Substitutions in a minibinder modelled against a DUF2187 protein

The starting design is an 88-residue helical minibinder directed at a DUF2187 domain-containing protein from Vagococcus coleopterorum.

Target sequence: MTYMKPDDITIGSTYDCSSPILKESFYGIVEKVYDNAALLVLTEVDDIDKTRAEELNNRMIVPLNRFDRLIASAVVEEETKTEEDA

Starting binder sequence: NLDEEELKEIIENYSNEEVIKFLKKYGKKKFGMDLEEFGKLLARELGYSEEDAEIVGEDIGEQFIKYLVEVRRDKLLKILKEILKKYQ

Predicted structure:
């Protein structure tokens, strides 16, 4: 029984994930979602993995079946900010 | 050989779109691999397991190539050189 599908993943939210590329689990913010994987910006990485995470430029594509749980929801209440043109 | 110097020039100096276009053809031209096979091979060279490389490299194919060019360009030459050593 699988709950992690592309529609279940929220861009901007933080998830606890794993990958054999890193030795320990890690947190990442979802930047982009594909059919069976997502691009993560790594935010919390075990000390043993920090050098390897830097080699990844702290961005890694992770299969959706390696997502464990939601850690933090994106705060995407866009209050009207019209200052971008300034 | 000159292939490595040409690779270096392309990978280091061409635009994202040009490098993506080059890589989409390179696997077949150089190794006889279609895009999905080449994407899987690139993922394996980045350290993905066989199973994960099928998802990350093979299934999403062109999107993985785009990721490599846009996010991991700094490693792209290194992994291509490693593949060349193994296959050529």
């Amino acid at each position: 029984m699988t709950y992690m599908k592309p529609d279940d993943i929220t861009i901007g939210s933080t998830y606890d994930c794993s990958s054999p590329i890193l030795k320990e689990s890690f947190y990442g913010i979802v930047e982009k979602v594909y059919d069976n994987a997502a691009l993560l910006v790594l935010t919390e990485v075990d000390d043993i993995d920090k050098t390897r995470a830097e080699e990844l430029n702290n961005r890694m594509i992770v299969p959706l079946n390696r997502f464990d749980r939601l850690i933090a929801s994106a705060v995407v209440e866009e209050e009207t900010k019209t200052e971008e043109d300034a | 050989n000159l292939d490595e110097e040409e690779l270096k020039e392309i990978i280091e100096n061409y635009s994202n779109e040009e490098v993506i276009k080059f890589l989409k053809k390179y696997g077949k031209k150089k190794f006889g691999m279609d895009l999905e096979e080449f994407g899987k091979l690139l993922a394996r060279e980045l350290g993905y397991s066989e199973e994960d490389a099928e998802i990350v490299g093979e299934d999403i194919g062109e999107q993985f190539i785009k990721y490599l060019v846009e996010v991991r360009r700094d490693k792209l030459l290194k992994i291509l050189k490693e593949i060349l050593k193994k296959y050529q």

The binder's fourth and fifth helices lie across a largely nonpolar target surface that includes Tyr34, Leu39, Ile61 and Pro63. On one side, binder Tyr48 reaches target Ile21 and Ile61, while binder Asp52 pairs with target Arg66. On the other, binder Val71, Arg72 and Asp74 meet the target between Glu55 and Arg59. All structures and outcomes here come from computational prediction, and none is measured experimentally. Each variant is made from, and compared with, the current lead, which changes only when a variant improves on it.

1. The substitution p.Tyr48Phe is expected to reduce affinity sharply. Binder Tyr48 rests against target Ile21 and Ile61 and hydrogen-bonds to the Ile61 backbone, whereas the variant cannot be placed reliably. Phenylalanine lacks only the hydroxyl, which suggests that this group anchors the loop.

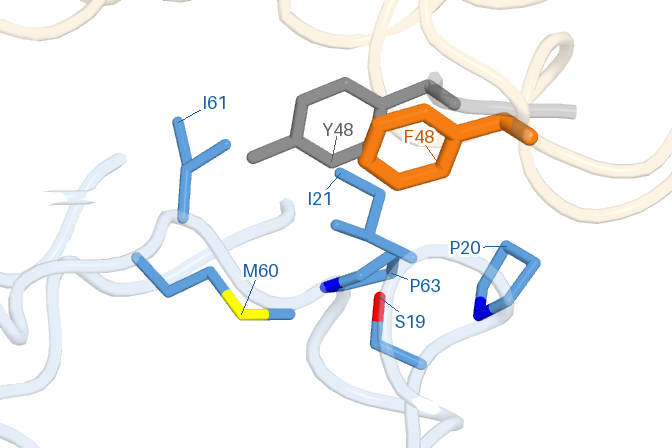
The p.Tyr48Phe site with target Ile21, Met60 and Ile61; in close-ups the old side chain is gray, the new one orange and target residues blue. The close-ups each come from a single predicted structure, whose polar contacts are dashed; the discussion ignores those that don't recur across predictions.

2. With p.Tyr48Phe and p.Val71Ala together, predicted binding is far weaker and the pose is uncertain. In the lead, binder Val71 contacts target Arg59 and hydrogen-bonds through its backbone to target Asn57. Since Phe48 is already damaging alone, the effect of the smaller alanine cannot be judged.

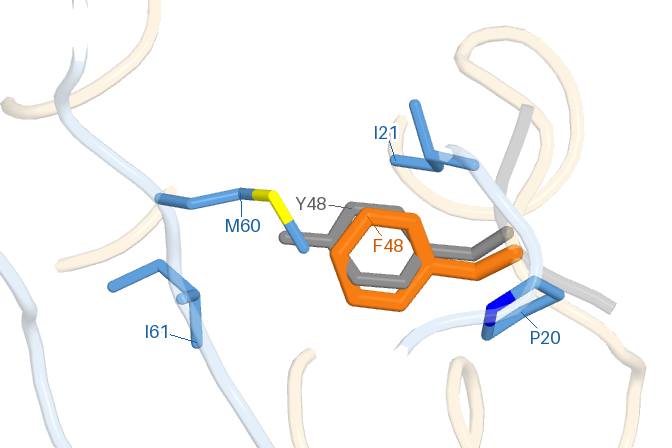
The p.Tyr48Phe substitution beside target Pro20, Ile21, Met60 and Ile61.

3. The substitution p.Lys66Arg leaves predicted binding essentially unchanged. Binder Lys66 sits near the similarly charged target Lys32, and arginine makes no persistent target contact. Neither appears to contribute much.

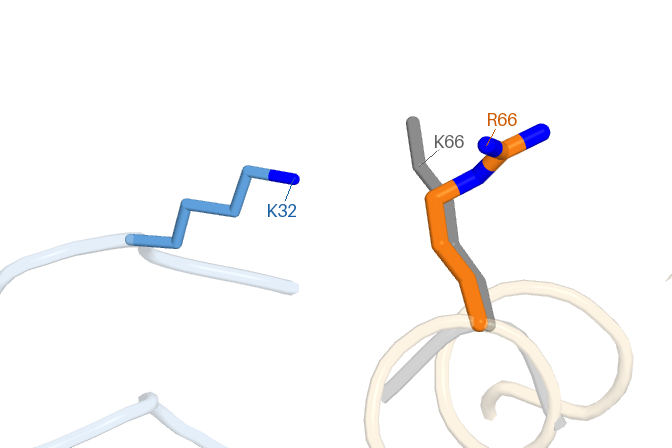
The p.Lys66Arg substitution near target Lys32.

4. Combining p.Ser49Asp with p.Val56Phe is predicted to destabilize the complex severely, leaving no dependable pose. Binder Ser49 only grazes target Pro20 and Arg66, while binder Val56 fits against target Ile61 and Pro63. An aromatic ring may crowd that space, although the new aspartate could also be responsible.

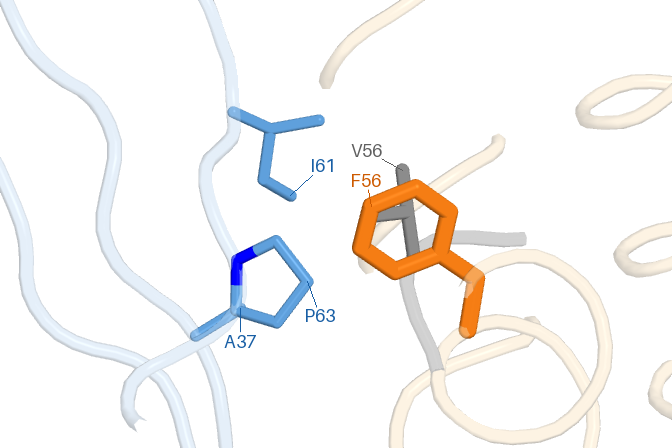
The p.Val56Phe substitution with target Ala37, Ile61 and Pro63.

5. For p.Phe64Tyr, predicted binding is weaker. Both rings contact target Ile61, so the contacts do not explain the loss. The added hydroxyl may be poorly accommodated beside a nonpolar side chain.

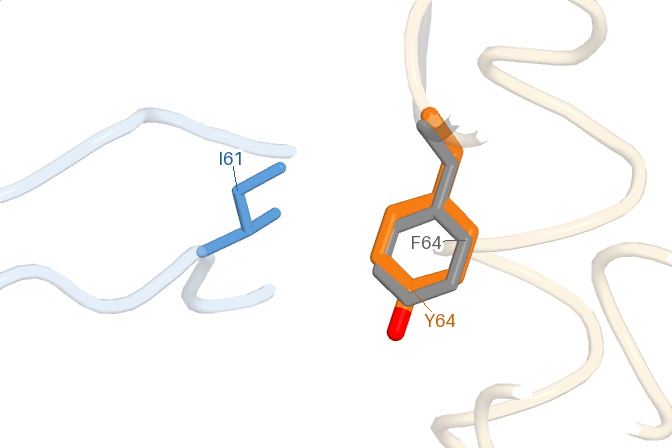
The p.Phe64Tyr substitution next to target Ile61.

6. The pair p.Leu46Met and p.Ile60Leu is expected to enhance affinity, and becomes the current lead. Binder Met46 keeps a glancing contact with target Ile21 and also brushes target Leu56. Binder Leu60, like isoleucine, lies against target Tyr34 and Ile61, while binder Phe64 loses touch with Ile61. A better nonpolar fit is plausible, but neither substitution can be credited separately.

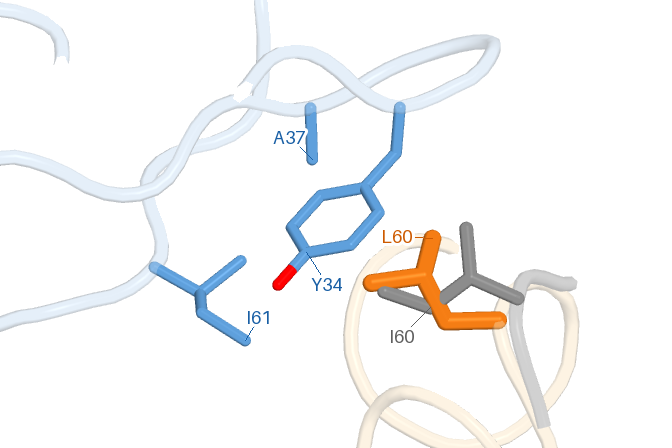
The p.Ile60Leu substitution among target Tyr34, Ala37 and Ile61.

7. Together, p.Met46Phe and p.Asp52Lys are expected to reduce affinity greatly, and the binder's placement becomes unreliable. In the lead, binder Asp52 contacts target Pro63 and forms a salt bridge with target Arg66. Lysine would turn that attraction into repulsion, though replacing the lightly engaged Met46 with a rigid ring may also contribute.

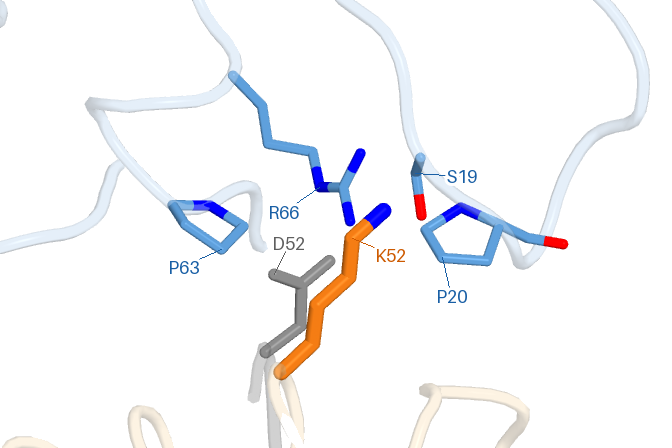
The p.Asp52Lys substitution, overlaid on the earlier design's pose, with target Pro20, Pro63 and Arg66.

8. The charge reversal p.Lys75Glu is predicted to destabilize the complex. Binder Lys75 lies against target Glu55, whereas glutamate finds no lasting partner. The hydrogen bonds from binder Arg72 to the target Glu55 backbone and from binder Asp74 to target Asn57 also disappear, suggesting that this whole edge loosens in the present sequence context.

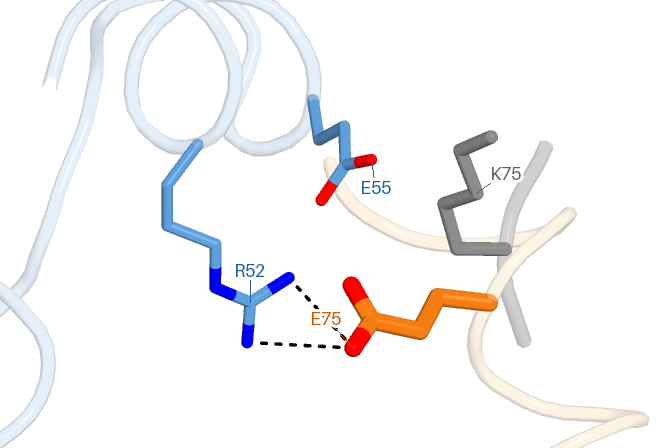
The p.Lys75Glu substitution with target Arg52 and Glu55.

9. Predicted binding is much weaker with p.Asp52Gln, for which no trustworthy pose emerges. Glutamine is neutral and longer than aspartate, so it cannot preserve the salt bridge to target Arg66 and may fit poorly beside target Pro63. Charge reversal is thus not needed to disrupt this site.

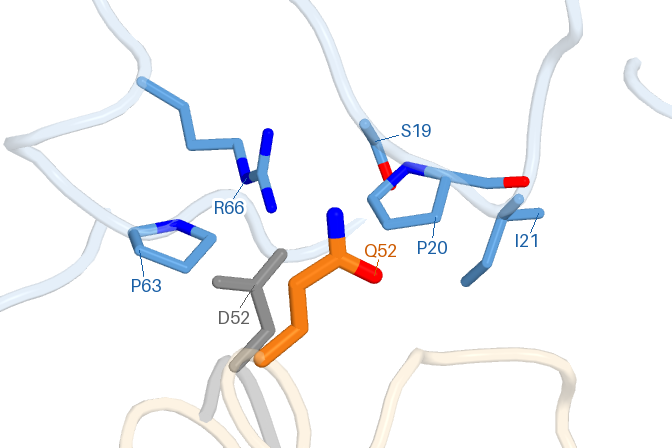
The p.Asp52Gln substitution, overlaid on the earlier design's pose, near target Pro20, Pro63 and Arg66.

10. The substitution p.Tyr48Leu is predicted to destabilize the complex markedly, with the binding arrangement left unresolved. Leucine might supply nonpolar contact with target Ile21, but its side chain cannot hydrogen-bond to the target Ile61 backbone. As with phenylalanine, hydrophobicity alone seems insufficient.

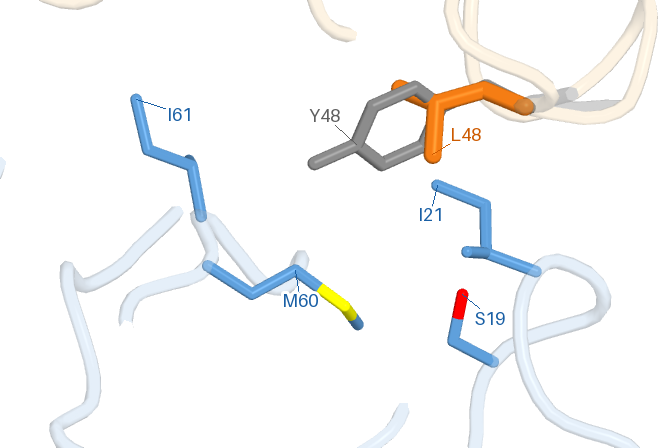
The p.Tyr48Leu substitution, overlaid on the earlier design's pose, with target Ile21, Met60 and Ile61.

11. When p.Leu60Asp accompanies p.Gln63Asn, predicted binding is far weaker. Binder Asp60 gives up leucine's contacts with target Tyr34 and Ile61, and binder Asp74 loses its hydrogen bond to target Asn57. Binder Asn63 still meets Tyr34. A charge facing the nonpolar patch is the likelier cause, although this variant does not isolate it.

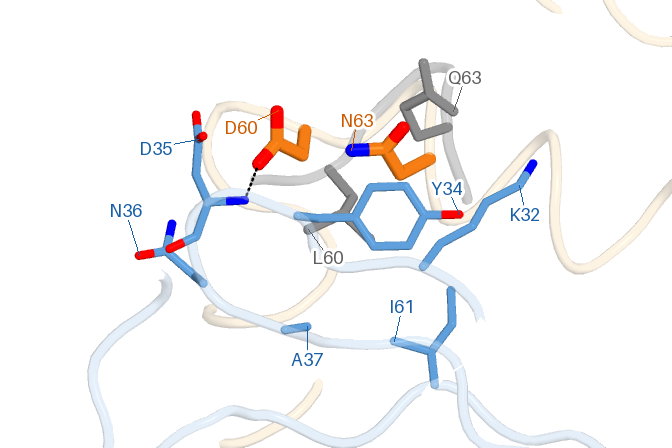
The p.Leu60Asp and p.Gln63Asn substitutions with target Lys32, Tyr34, Asp35 and Ile61.

12. The substitution p.Gln63Arg has little effect on expected affinity. Arginine retains the contact with target Tyr34 and adds a salt bridge to target Asp35, while binder Phe64 regains target Ile61. The added contacts bring no evident benefit, perhaps because a peripheral ion pair competes with water.

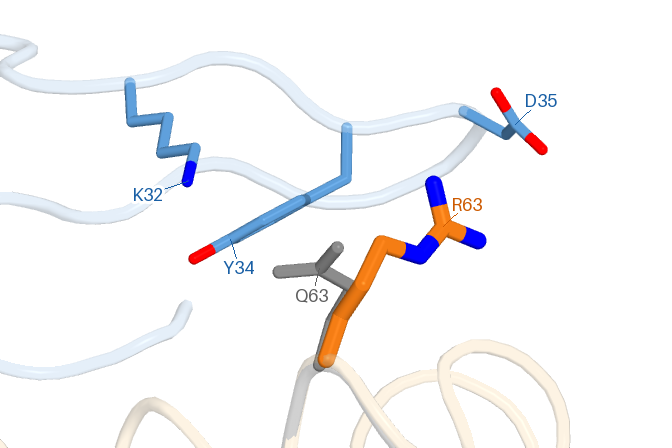
The p.Gln63Arg substitution near target Lys32, Tyr34 and Asp35.

13. With p.Arg72Gln, predicted binding is stronger, and the substitution is carried forward. Binder Arg72 hydrogen-bonds to the target Glu55 backbone and touches target Leu56. Glutamine keeps the Leu56 contact but bonds instead to the backbones of target Leu56 and Arg59, and to target Asn57. Its shorter amide, which both donates and accepts hydrogen bonds, appears better matched to this turn.

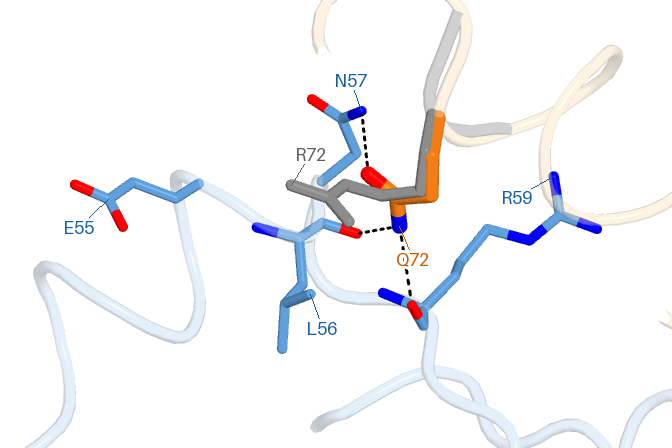
The p.Arg72Gln substitution with target Glu55, Leu56, Asn57 and Arg59.

14. The substitution p.Tyr48Trp is expected to reduce affinity substantially. Tryptophan lies against target Ile21 and Ile61, and binder Phe64 again reaches Ile61, but the hydrogen bond to the Ile61 backbone is absent. All three replacements of Tyr48 lack its hydroxyl, supporting the inference that extra nonpolar contact cannot compensate.

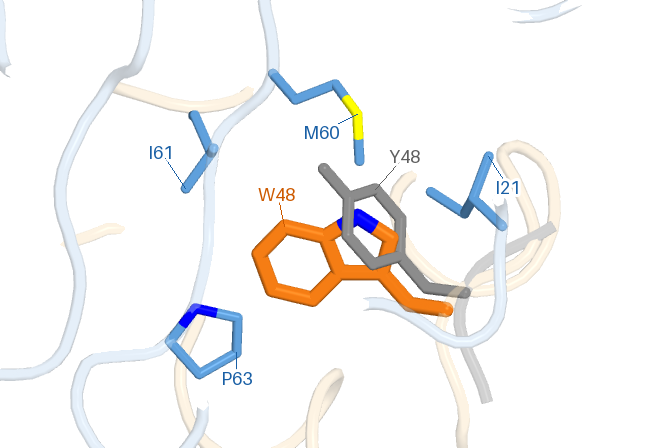
The p.Tyr48Trp substitution among target Ile21, Met60, Ile61 and Pro63.

15. On its own, p.Gln63Asn is predicted to leave the stability of the complex about the same. The shorter amide still touches target Tyr34. This tolerance points to Asp60 as the main liability in variant 11, although the lead has since changed.

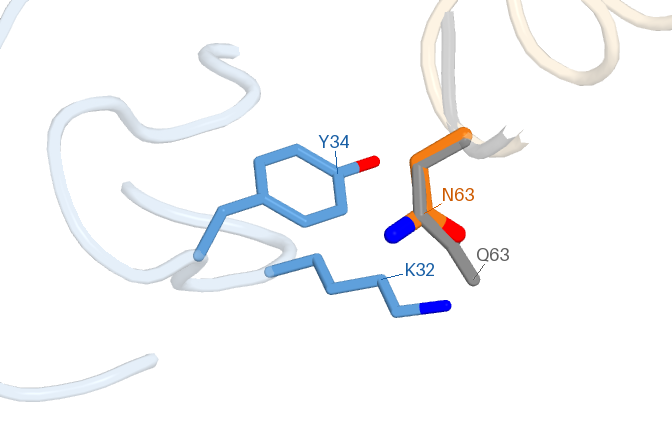
The p.Gln63Asn substitution beside target Lys32 and Tyr34.

16. The combination of p.Gly47Phe and p.Leu60Val gives much weaker predicted binding and no credible pose. Binder Gly47 only skims target Ile21, but a bulky replacement could distort the loop bearing binder Tyr48. Valine may also be too short to span target Tyr34 and Ile61. The two effects cannot be separated.

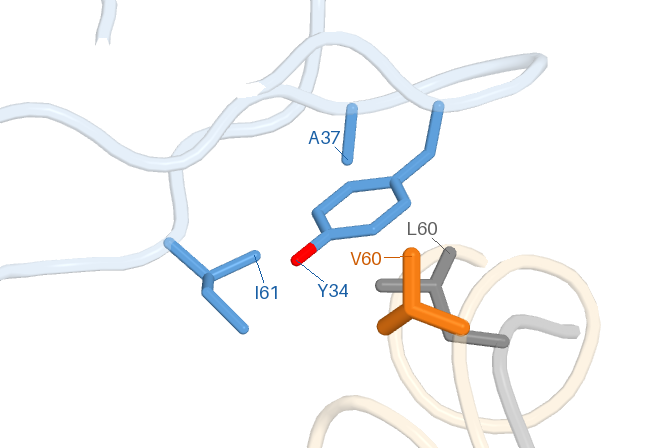
The p.Leu60Val substitution with target Tyr34, Ala37 and Ile61.

17. Introduced into the lead carrying Gln72, p.Lys75Glu is expected to enhance affinity and is retained. Binder Lys75 contacts target Glu55 and hydrogen-bonds to its backbone. Glutamate instead forms a salt bridge with target Arg52 and touches target Leu56, although binder Lys78 now lies near the positive Arg52. The only sequence difference from variant 8 is at binder position 72, so glutamine there may hold this edge where Glu75 can reach its partner.

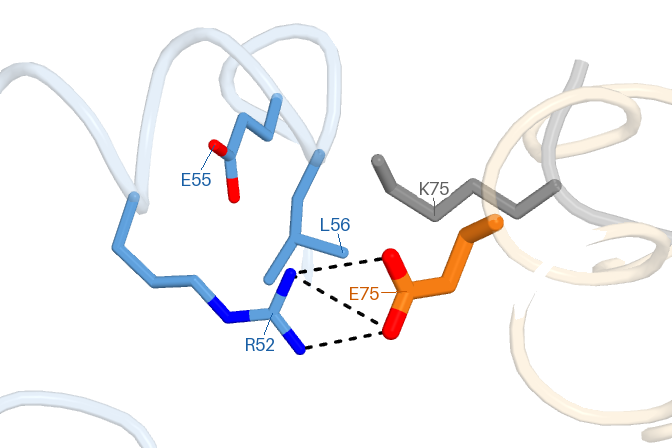
The p.Lys75Glu substitution with target Arg52, Glu55 and Leu56.

18. The substitution p.Asp52Asn is predicted to destabilize the complex. Asparagine contacts target Pro20 and Pro63, and binder Phe64 returns to target Ile61, but the salt bridge with target Arg66 is lost. Because asparagine closely matches aspartate in size, the missing charge probably explains the loss, while the greater penalty for glutamine earlier suggests that length matters too.

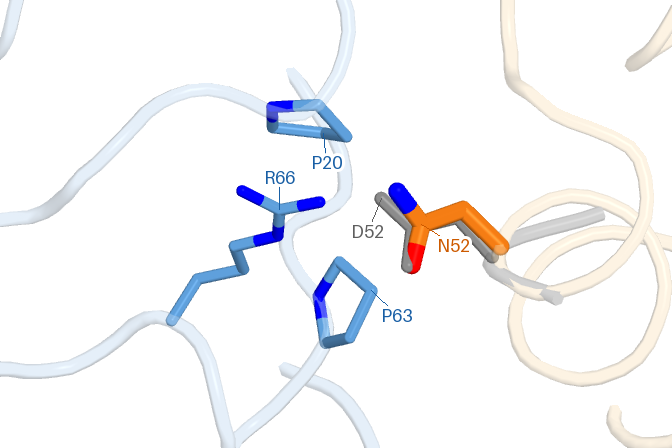
The p.Asp52Asn substitution near target Pro20, Pro63 and Arg66.

Variant 17 is the best design overall, carrying p.Leu46Met, p.Ile60Leu, p.Arg72Gln and p.Lys75Glu. Its predicted binding is far stronger than that of the starting design, and its interface is modelled with confidence.

Final binder sequence: NLDEEELKEIIENYSNEEVIKFLKKYGKKKFGMDLEEFGKLLAREMGYSEEDAEIVGEDLGEQFIKYLVEVQRDELLKILKEILKKYQ

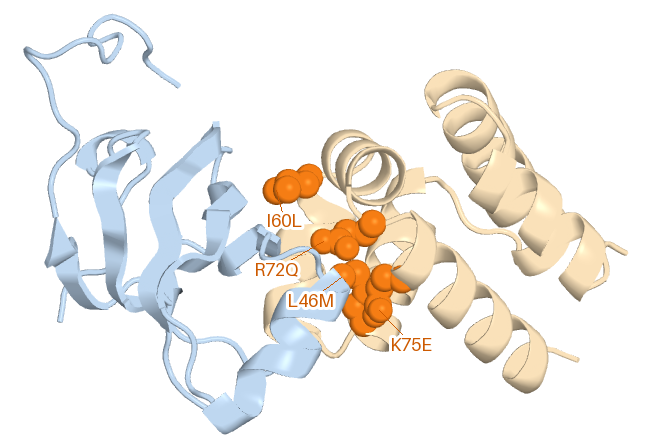
The final complex, with the target pale blue, the binder pale orange and side chains that differ from the start as orange spheres.

The predictions favor a binder that covers the nonpolar surface around target Ile61 and secures its margins with well-placed polar groups. Binder position 48 calls for tyrosine, bonded to the target Ile61 backbone, and position 52 for aspartate, paired with target Arg66. Between the margins, binder Val56 and Leu60 provide medium-sized aliphatic contacts, and phenylalanine is preferred to tyrosine at 64. Binder Ile55 and Tyr67 also line the interface, but are not varied. At the far edge, binder Gln72 suits the turn from target Leu56 to Arg59, and glutamate at 75 pairs with target Arg52, a benefit seen only alongside Gln72. Binder Met46, favored together with Leu60, also reaches that arginine through a backbone hydrogen bond, while positions 63 and 66 tolerate the polar replacements tried.

The predictions argue against removing the hydroxyl at binder position 48, removing the negative charge at 52, or placing an acid at 60. Bulky rings at 46, 47 or 56 and valine at 60 also warrant caution, though each is tested only in combination.